# A nanobody on the helices of a DUF1798 family protein

A helical tyrosine, offering both an aromatic ring and a hydroxyl group, marked the site on the target, a DUF1798 family protein from the Terrabacteria group. The binder was a 116-residue nanobody. All structures and outcomes here came from prediction, not from measurement.

Target sequence: MNSQETLNHIELKLTQLITHTEMLKYYLVSHYSKFEPSLNEFNTFIIKESNWIKTNSTNRNCTSLSHFTHYQNLIAYLVEYPLHTINYGDIFHHIIEYQNMIYRTLIQFKDHTF

Starting nanobody: EVQLVESGGGLVQPGRSLTLSCAASGFVFSVLIVGWYRQAPGKQRELVAAITSRVTTYADSVKGRFTISRDNAKNSIYLQMNSLRPEDTALYYCAALTYPGPQFYWGQGTQVTVSS

Predicted complex (target, then binder):
């Protein structure tokens, strides 16, 4: 995987992550029966990205990018502090914290589109 | 802030095409992501297509049939939907993530119904 392909992968996956956390907040407060399946999909996504990072951790085209390091740190945090282990009544706040971390990683890719 | 208004939905027969439009207004120099999402009855809302300055992405179920595009002069994004199938029936939403923020904005949605 070359450096441009790596940047494209990370930006795309961050787009999917931030969108998914927004849907988690929505389901938590309005459609709880959809929350658990959506959370399971989110967790599966995080595990797949953790594996992608592991696979590419020996590739200089990936590891030379600060964007790769930022993404690696984000995914490591999400794996270590999963939402399903959050104490009662606080899961919404932790979704917001996830969004803040994803956003901070996303802005490393900022280009003005409009 | 960004306002999003979708249009172009309707009832069509399988195999036909539709173009959805999403007009964005507000301060648009700081939009990180724009995309189309859909929600069919009884299903979760899903990403259909998204565009940033760098990449486009498509759900596997629509690759090769749908094309997202954007017209910066009109502050609009489009979804060209070709070879429509009954399973594409859904309420289609335009959405944007803005900067600084974060702030996520959703349109009201436009209905697409694909039926014989």

Residues were numbered sequentially along each chain, not by an antibody scheme. In the starting model that tyrosine, target Tyr103, lay against the binder's CDR3 loop. CDR2 sat by target Glu11, CDR1 reached the target's terminal Phe114, and the framework met target Thr19, Met23 and Tyr27. Each mutant was made from the running best, initially this design.

## CDR3 and CDR2 along the target's first helix

The mutant with leucine in place of binder Phe104 showed reduced predicted binding. This CDR3 phenylalanine had rested on target Ile18, Thr19 and Glu22, and with leucine the complex could not be modelled reliably. Leucine is also hydrophobic, but it probably could not cover that stretch of helix as the broad, flat ring had.

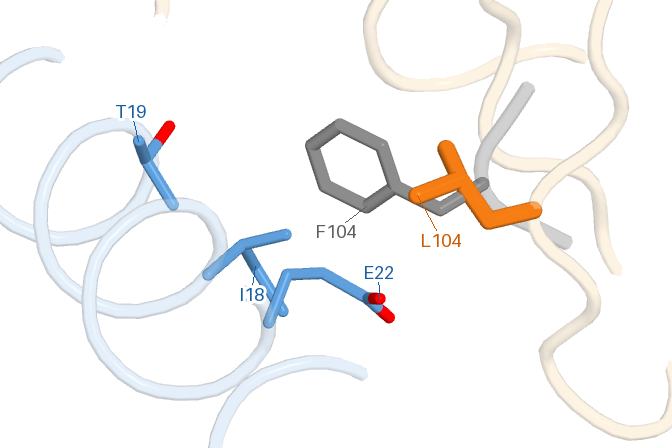
Leucine (orange) in place of binder Phe104 (gray), with target Ile18, Thr19 and Glu22 in blue. Only one of the repeated predictions is pictured each time, with dashes for its possible hydrogen bonds; the text goes by what most predictions agree on, which may be fewer bonds.

With arginine in place of Thr57 in CDR2, the binder was predicted to bind less avidly. Threonine had touched target Leu12, whereas the mutant had no dependable placement on the target. A long, charged side chain may have been a poor neighbour for that leucine.

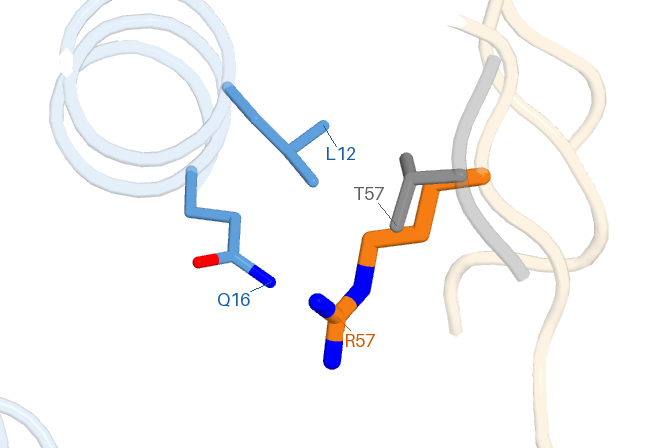
Arginine in place of binder Thr57, with target Leu12 and Gln16.

## The CDR3 tip and the CDR2 salt bridge

Given phenylalanine in place of binder Pro102, the mutant was expected to roughly equal the running best in binding. Proline had lain against target Tyr103, and phenylalanine kept that contact while also reaching target Ile107. Elsewhere, binder Leu32 left target Tyr103, binder Val55 left target Asn8, and binder Tyr37 lost its hydrogen bond to target Thr19. The gain and losses may have cancelled, and the change was not kept.

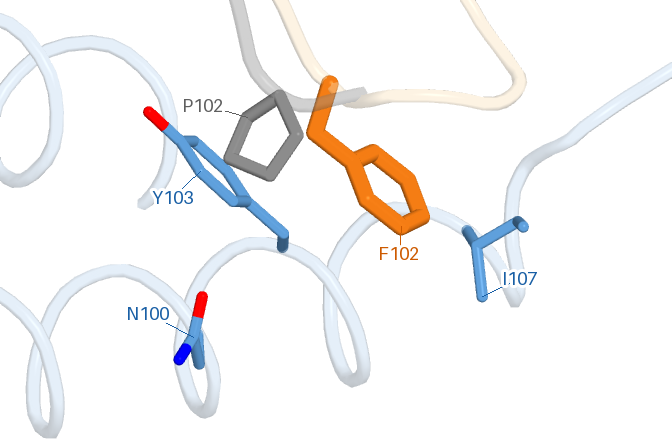
Phenylalanine in place of binder Pro102, with target Asn100, Tyr103 and Ile107.

Once serine stood in place of Pro100, the binder's predicted hold tightened greatly, and this mutant became the running best. Both residues only grazed target Tyr103, so direct contact did not explain the gain. Elsewhere, the backbone of binder Tyr99 gained a hydrogen bond to target Tyr103, binder Gln39 gained one to target Tyr26, and binder Leu32 met target Leu106, although binder Tyr37 lost its bond to target Thr19. Removing proline's backbone constraint plausibly let CDR3 settle better around the target tyrosine.

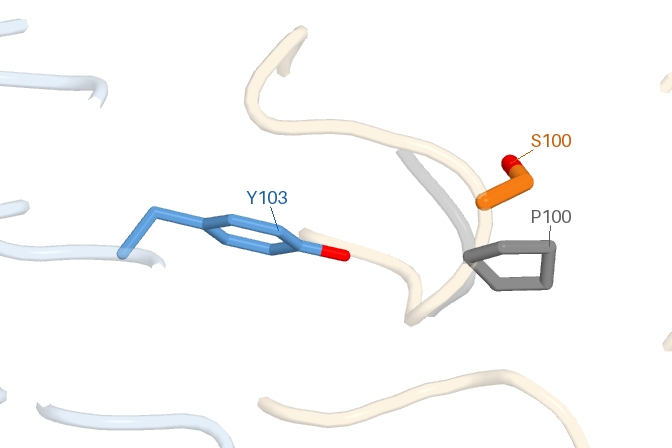
Serine in place of binder Pro100, with target Tyr103.

Benchmarked against the running best, which now carried Ser100, the mutant with tyrosine in place of binder Arg54 ranked far lower for predicted binding. This CDR2 arginine had leaned on target Glu11 and Phe109, forming a salt bridge with the first and a hydrogen bond to the backbone of the second. No convincing complex emerged with tyrosine, probably because a neutral ring could not replace the charge pairing.

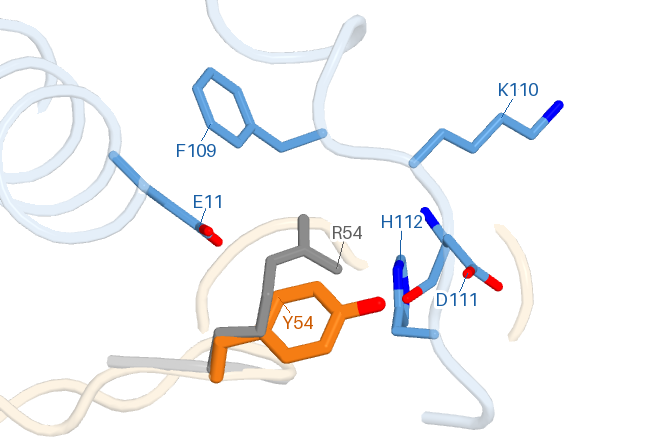
Tyrosine in place of binder Arg54, laid onto the earlier design's pose, with target Glu11, Phe109 and Asp111.

The mutant with tyrosine in place of binder Thr98 showed weaker binding in the prediction. Threonine had used its backbone to hydrogen-bond with target Tyr103, but the new residue hardly reached that partner, and binder Val34 lost contact with target Phe114. The bulky ring may have shifted the CDR3 backbone while adding nothing of its own.

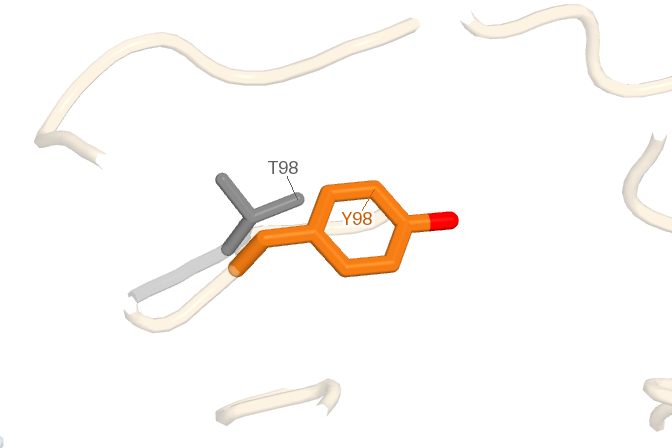
Tyrosine in place of binder Thr98, with no target residue close enough to be drawn.

With threonine in place of Pro102, the binder was expected to bind less avidly. Threonine preserved the contact with target Tyr103 and added packing and a hydrogen bond to target Asn100, while contacts with the target's C-terminal residues also grew. However, hydrogen bonds from the backbone of binder Arg45 to target Tyr27 and from binder Trp106 to target Glu22 disappeared, as did the contact of binder Arg70 with target Phe114. These framework losses may have outweighed the additions.

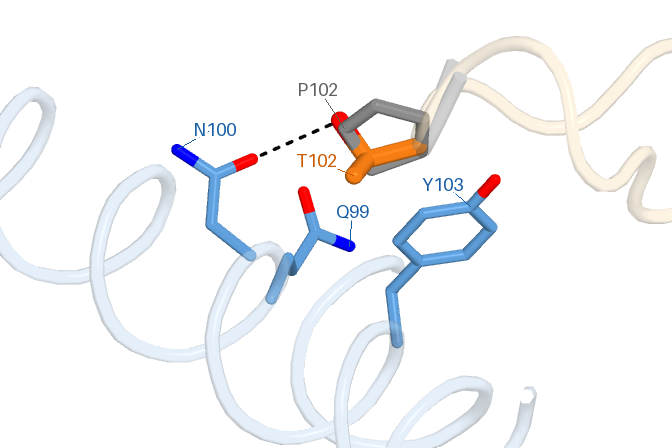
Threonine in place of binder Pro102, with target Gln99, Asn100 and Tyr103.

## CDR1 at the target's C-terminus

Given isoleucine in place of binder Val31, the mutant was predicted to bind about as well as the running best. Both residues touched target Phe114. Isoleucine added a backbone-to-backbone hydrogen bond with target Thr113, but neighbouring binder Leu32 parted from target Leu106. The exchange appeared to be an even one, and valine stayed.

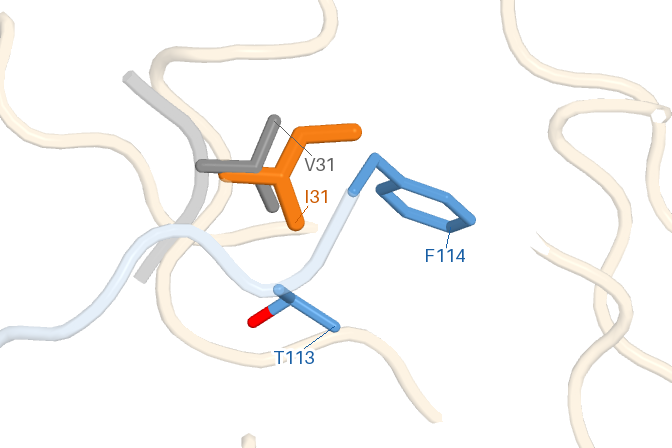
Isoleucine in place of binder Val31, with target Thr113 and Phe114.

## Across the helical face, from target Glu11 to Tyr103

When lysine stood in place of Leu97 in CDR3, the binder's modelled hold loosened sharply. Leucine had bridged target Ile18 and Tyr103, and the lysine mutant could not be placed with confidence. Burying a charge between those hydrophobic surfaces would probably have cost it its surrounding water with little in return.

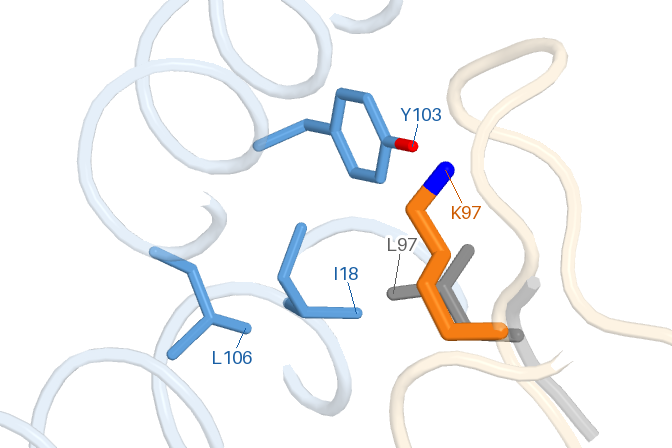
Lysine in place of binder Leu97, with target Ile18, Tyr103 and Leu106.

Set against the running best, the mutant with histidine in place of binder Thr52 ranked far lower for computed binding. The small CDR2 threonine had hydrogen-bonded to target Glu11, and histidine left the binding geometry unresolved. Histidine can form hydrogen bonds too, but its ring may have been too large to do so here.

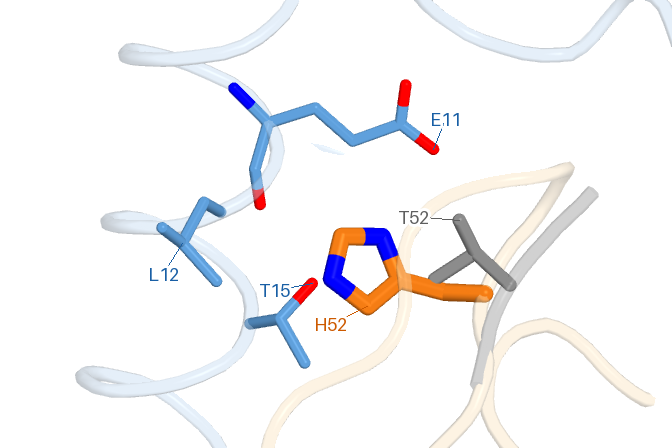
Histidine in place of binder Thr52, laid onto the earlier design's pose, with target Glu11, Leu12 and Thr15.

The mutant with phenylalanine in place of binder Arg54 showed greatly reduced predicted binding and gave no trustworthy complex. Phenylalanine could supply neither the salt bridge to target Glu11 nor the hydrogen bond to the backbone of target Phe109. Together with the tyrosine result, this suggested that aromatic bulk was no substitute for arginine's charge and reach.

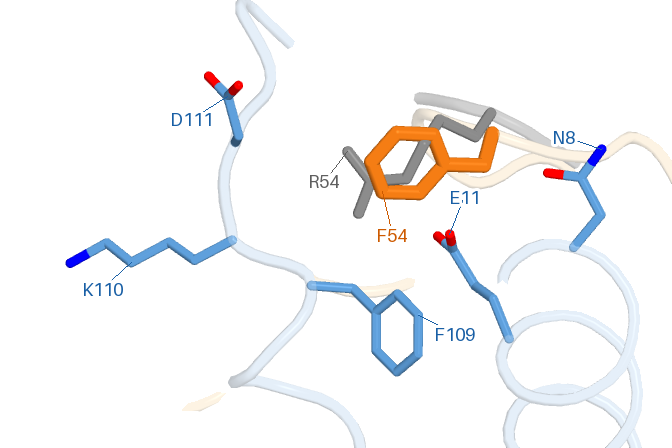
Phenylalanine in place of binder Arg54, laid onto the earlier design's pose, with target Asn8, Glu11 and Phe109.

With glutamine in place of Pro102, the binder was predicted to bind far less avidly. Proline had sat against target Tyr103, but no reliable arrangement was found for glutamine. Phenylalanine had been tolerated here in the starting design, while both polar replacements lost ground, so the position seemed to prefer a nonpolar surface against the target's ring.

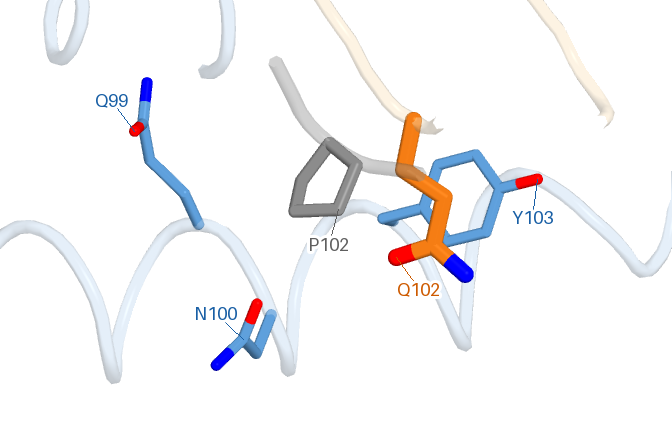
Glutamine in place of binder Pro102, with target Gln99, Asn100 and Tyr103.

Given tyrosine in place of binder Phe104, the mutant was expected to fall far short of the running best in binding. Only a hydroxyl was added to the ring that had covered target Ile18, Thr19 and Glu22, yet the model no longer settled on a pose. That hydroxyl may have lacked room, or been buried without a suitable partner.

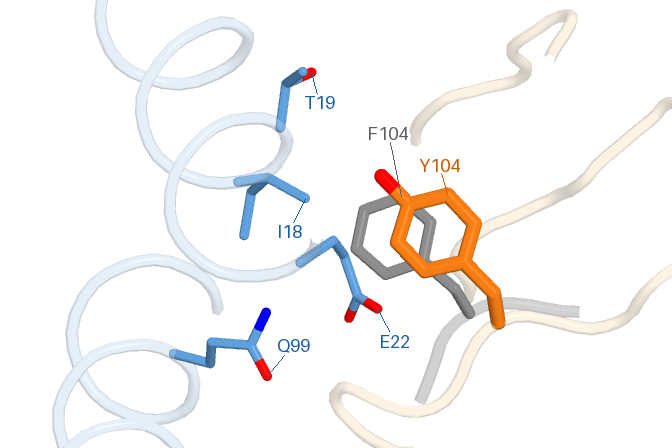
Tyrosine in place of binder Phe104, with target Ile18, Thr19, Glu22 and Gln99.

## CDR3 beside the target's last helix

Once arginine stood in place of Tyr99, the binder's predicted hold became much tighter, and the change joined Ser100 in the running best. Tyrosine had rested on target Ile107 and Lys110. Arginine traded that packing for a salt bridge with target Asp111 and kept the backbone hydrogen bond to target Tyr103. In CDR2, binder Thr52 met target Thr15, binder Ser53 hydrogen-bonded to target Lys110, and binder Arg54 reached target Leu7, while CDR1 lost contacts with target Leu106 and Phe114. The new charge pair and a closer CDR2 fit probably more than repaid those losses.

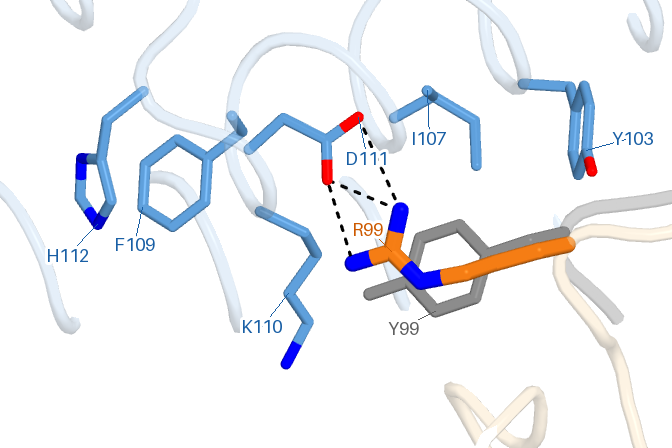
Arginine in place of binder Tyr99, with target Tyr103, Ile107, Lys110 and Asp111.

Compared with this new running best, the mutant with proline in place of binder Gly101 ranked far lower for predicted binding. The glycine backbone had hydrogen-bonded to target Tyr103, and proline yielded no credible complex. Proline lacks an amide hydrogen and cannot adopt many of glycine's backbone angles, and either limitation could have disrupted the loop.

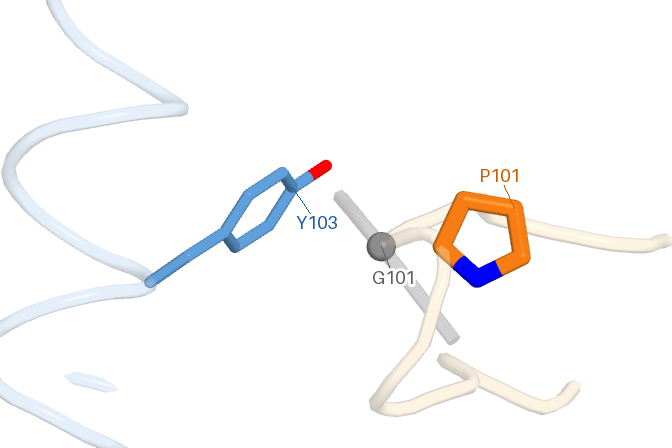
Proline in place of binder Gly101, with target Tyr103.

## The first helix, from target Asn8 to Glu22

The mutant with aspartate in place of binder Phe104 showed much weaker computed binding, and its position on the target was uncertain. Aspartate removed the ring that had lain over target Ile18 and Thr19, and would have brought a negative charge near target Glu22. As leucine and tyrosine had also fallen behind, this patch seemed to select for both the shape and the nonpolar character of phenylalanine.

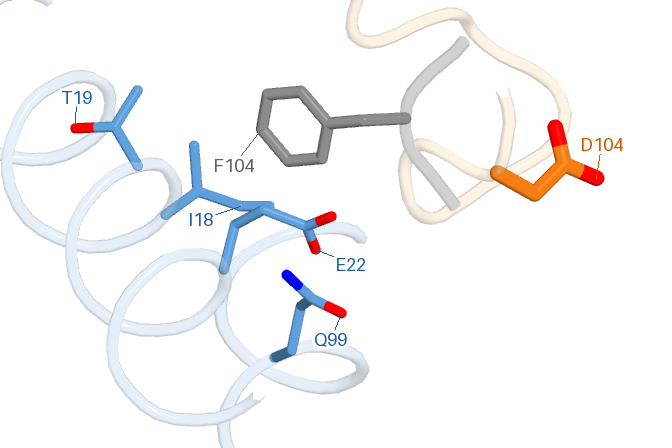
Aspartate in place of binder Phe104, laid onto the earlier design's pose, with target Ile18, Thr19 and Glu22.

With arginine in place of Val55 in CDR2, the binder was expected to bind far less avidly. Valine had nestled among target Asn8, Glu11 and Leu12, whereas arginine produced no well-defined complex. Despite the nearby glutamate, there was probably too little space for so long a side chain.

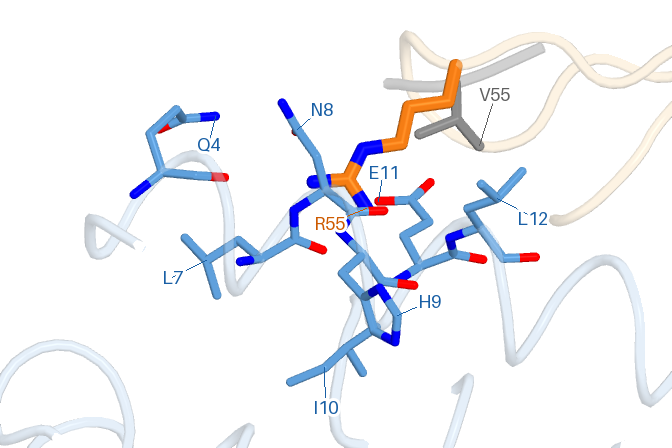
Arginine in place of binder Val55, laid onto the earlier design's pose, with target Asn8, Glu11 and Leu12 among the residues drawn.

## The interface as a whole

The best design overall carried arginine in place of Tyr99 and serine in place of Pro100. It ranked far above the start for predicted binding, and its interface was modelled with confidence.

Final nanobody: EVQLVESGGGLVQPGRSLTLSCAASGFVFSVLIVGWYRQAPGKQRELVAAITSRVTTYADSVKGRFTISRDNAKNSIYLQMNSLRPEDTALYYCAALTRSGPQFYWGQGTQVTVSS

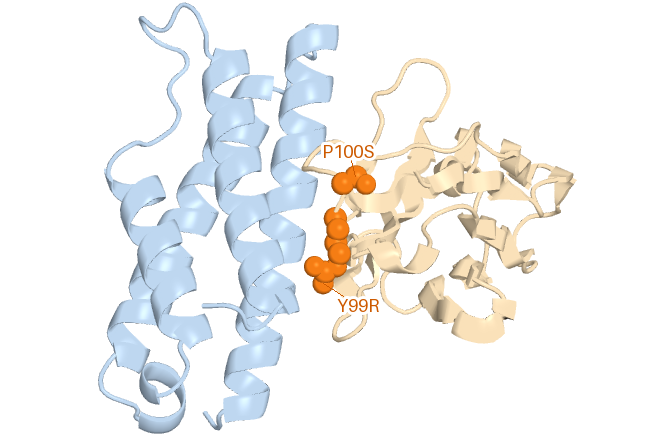
The final complex, with the target in pale blue, the binder in pale orange and the changed side chains, Arg99 and Ser100, as orange spheres.

The predictions favored a CDR3 that held target Tyr103 through backbone hydrogen bonds from binder Thr98, Arg99 and Gly101, with serine preferred to proline at position 100. They favored nonpolar side chains alongside: binder Leu97 between target Ile18 and Tyr103, binder Pro102 on that tyrosine, and binder Phe104 over target Ile18, Thr19 and Glu22. Positive charge was favored where it could reach an acid, with binder Arg54 at target Glu11 and binder Arg99 at target Asp111. Small side chains suited binder positions 52, 55 and 57, and the framework extended the interface over target Met23, Tyr26 and Tyr27.

On the binder, the predictions disfavored aromatic rings at 54 and 98, histidine at 52, arginine at 55 or 57, lysine at 97, proline at 101, polar residues at 102, and every replacement tried for Phe104.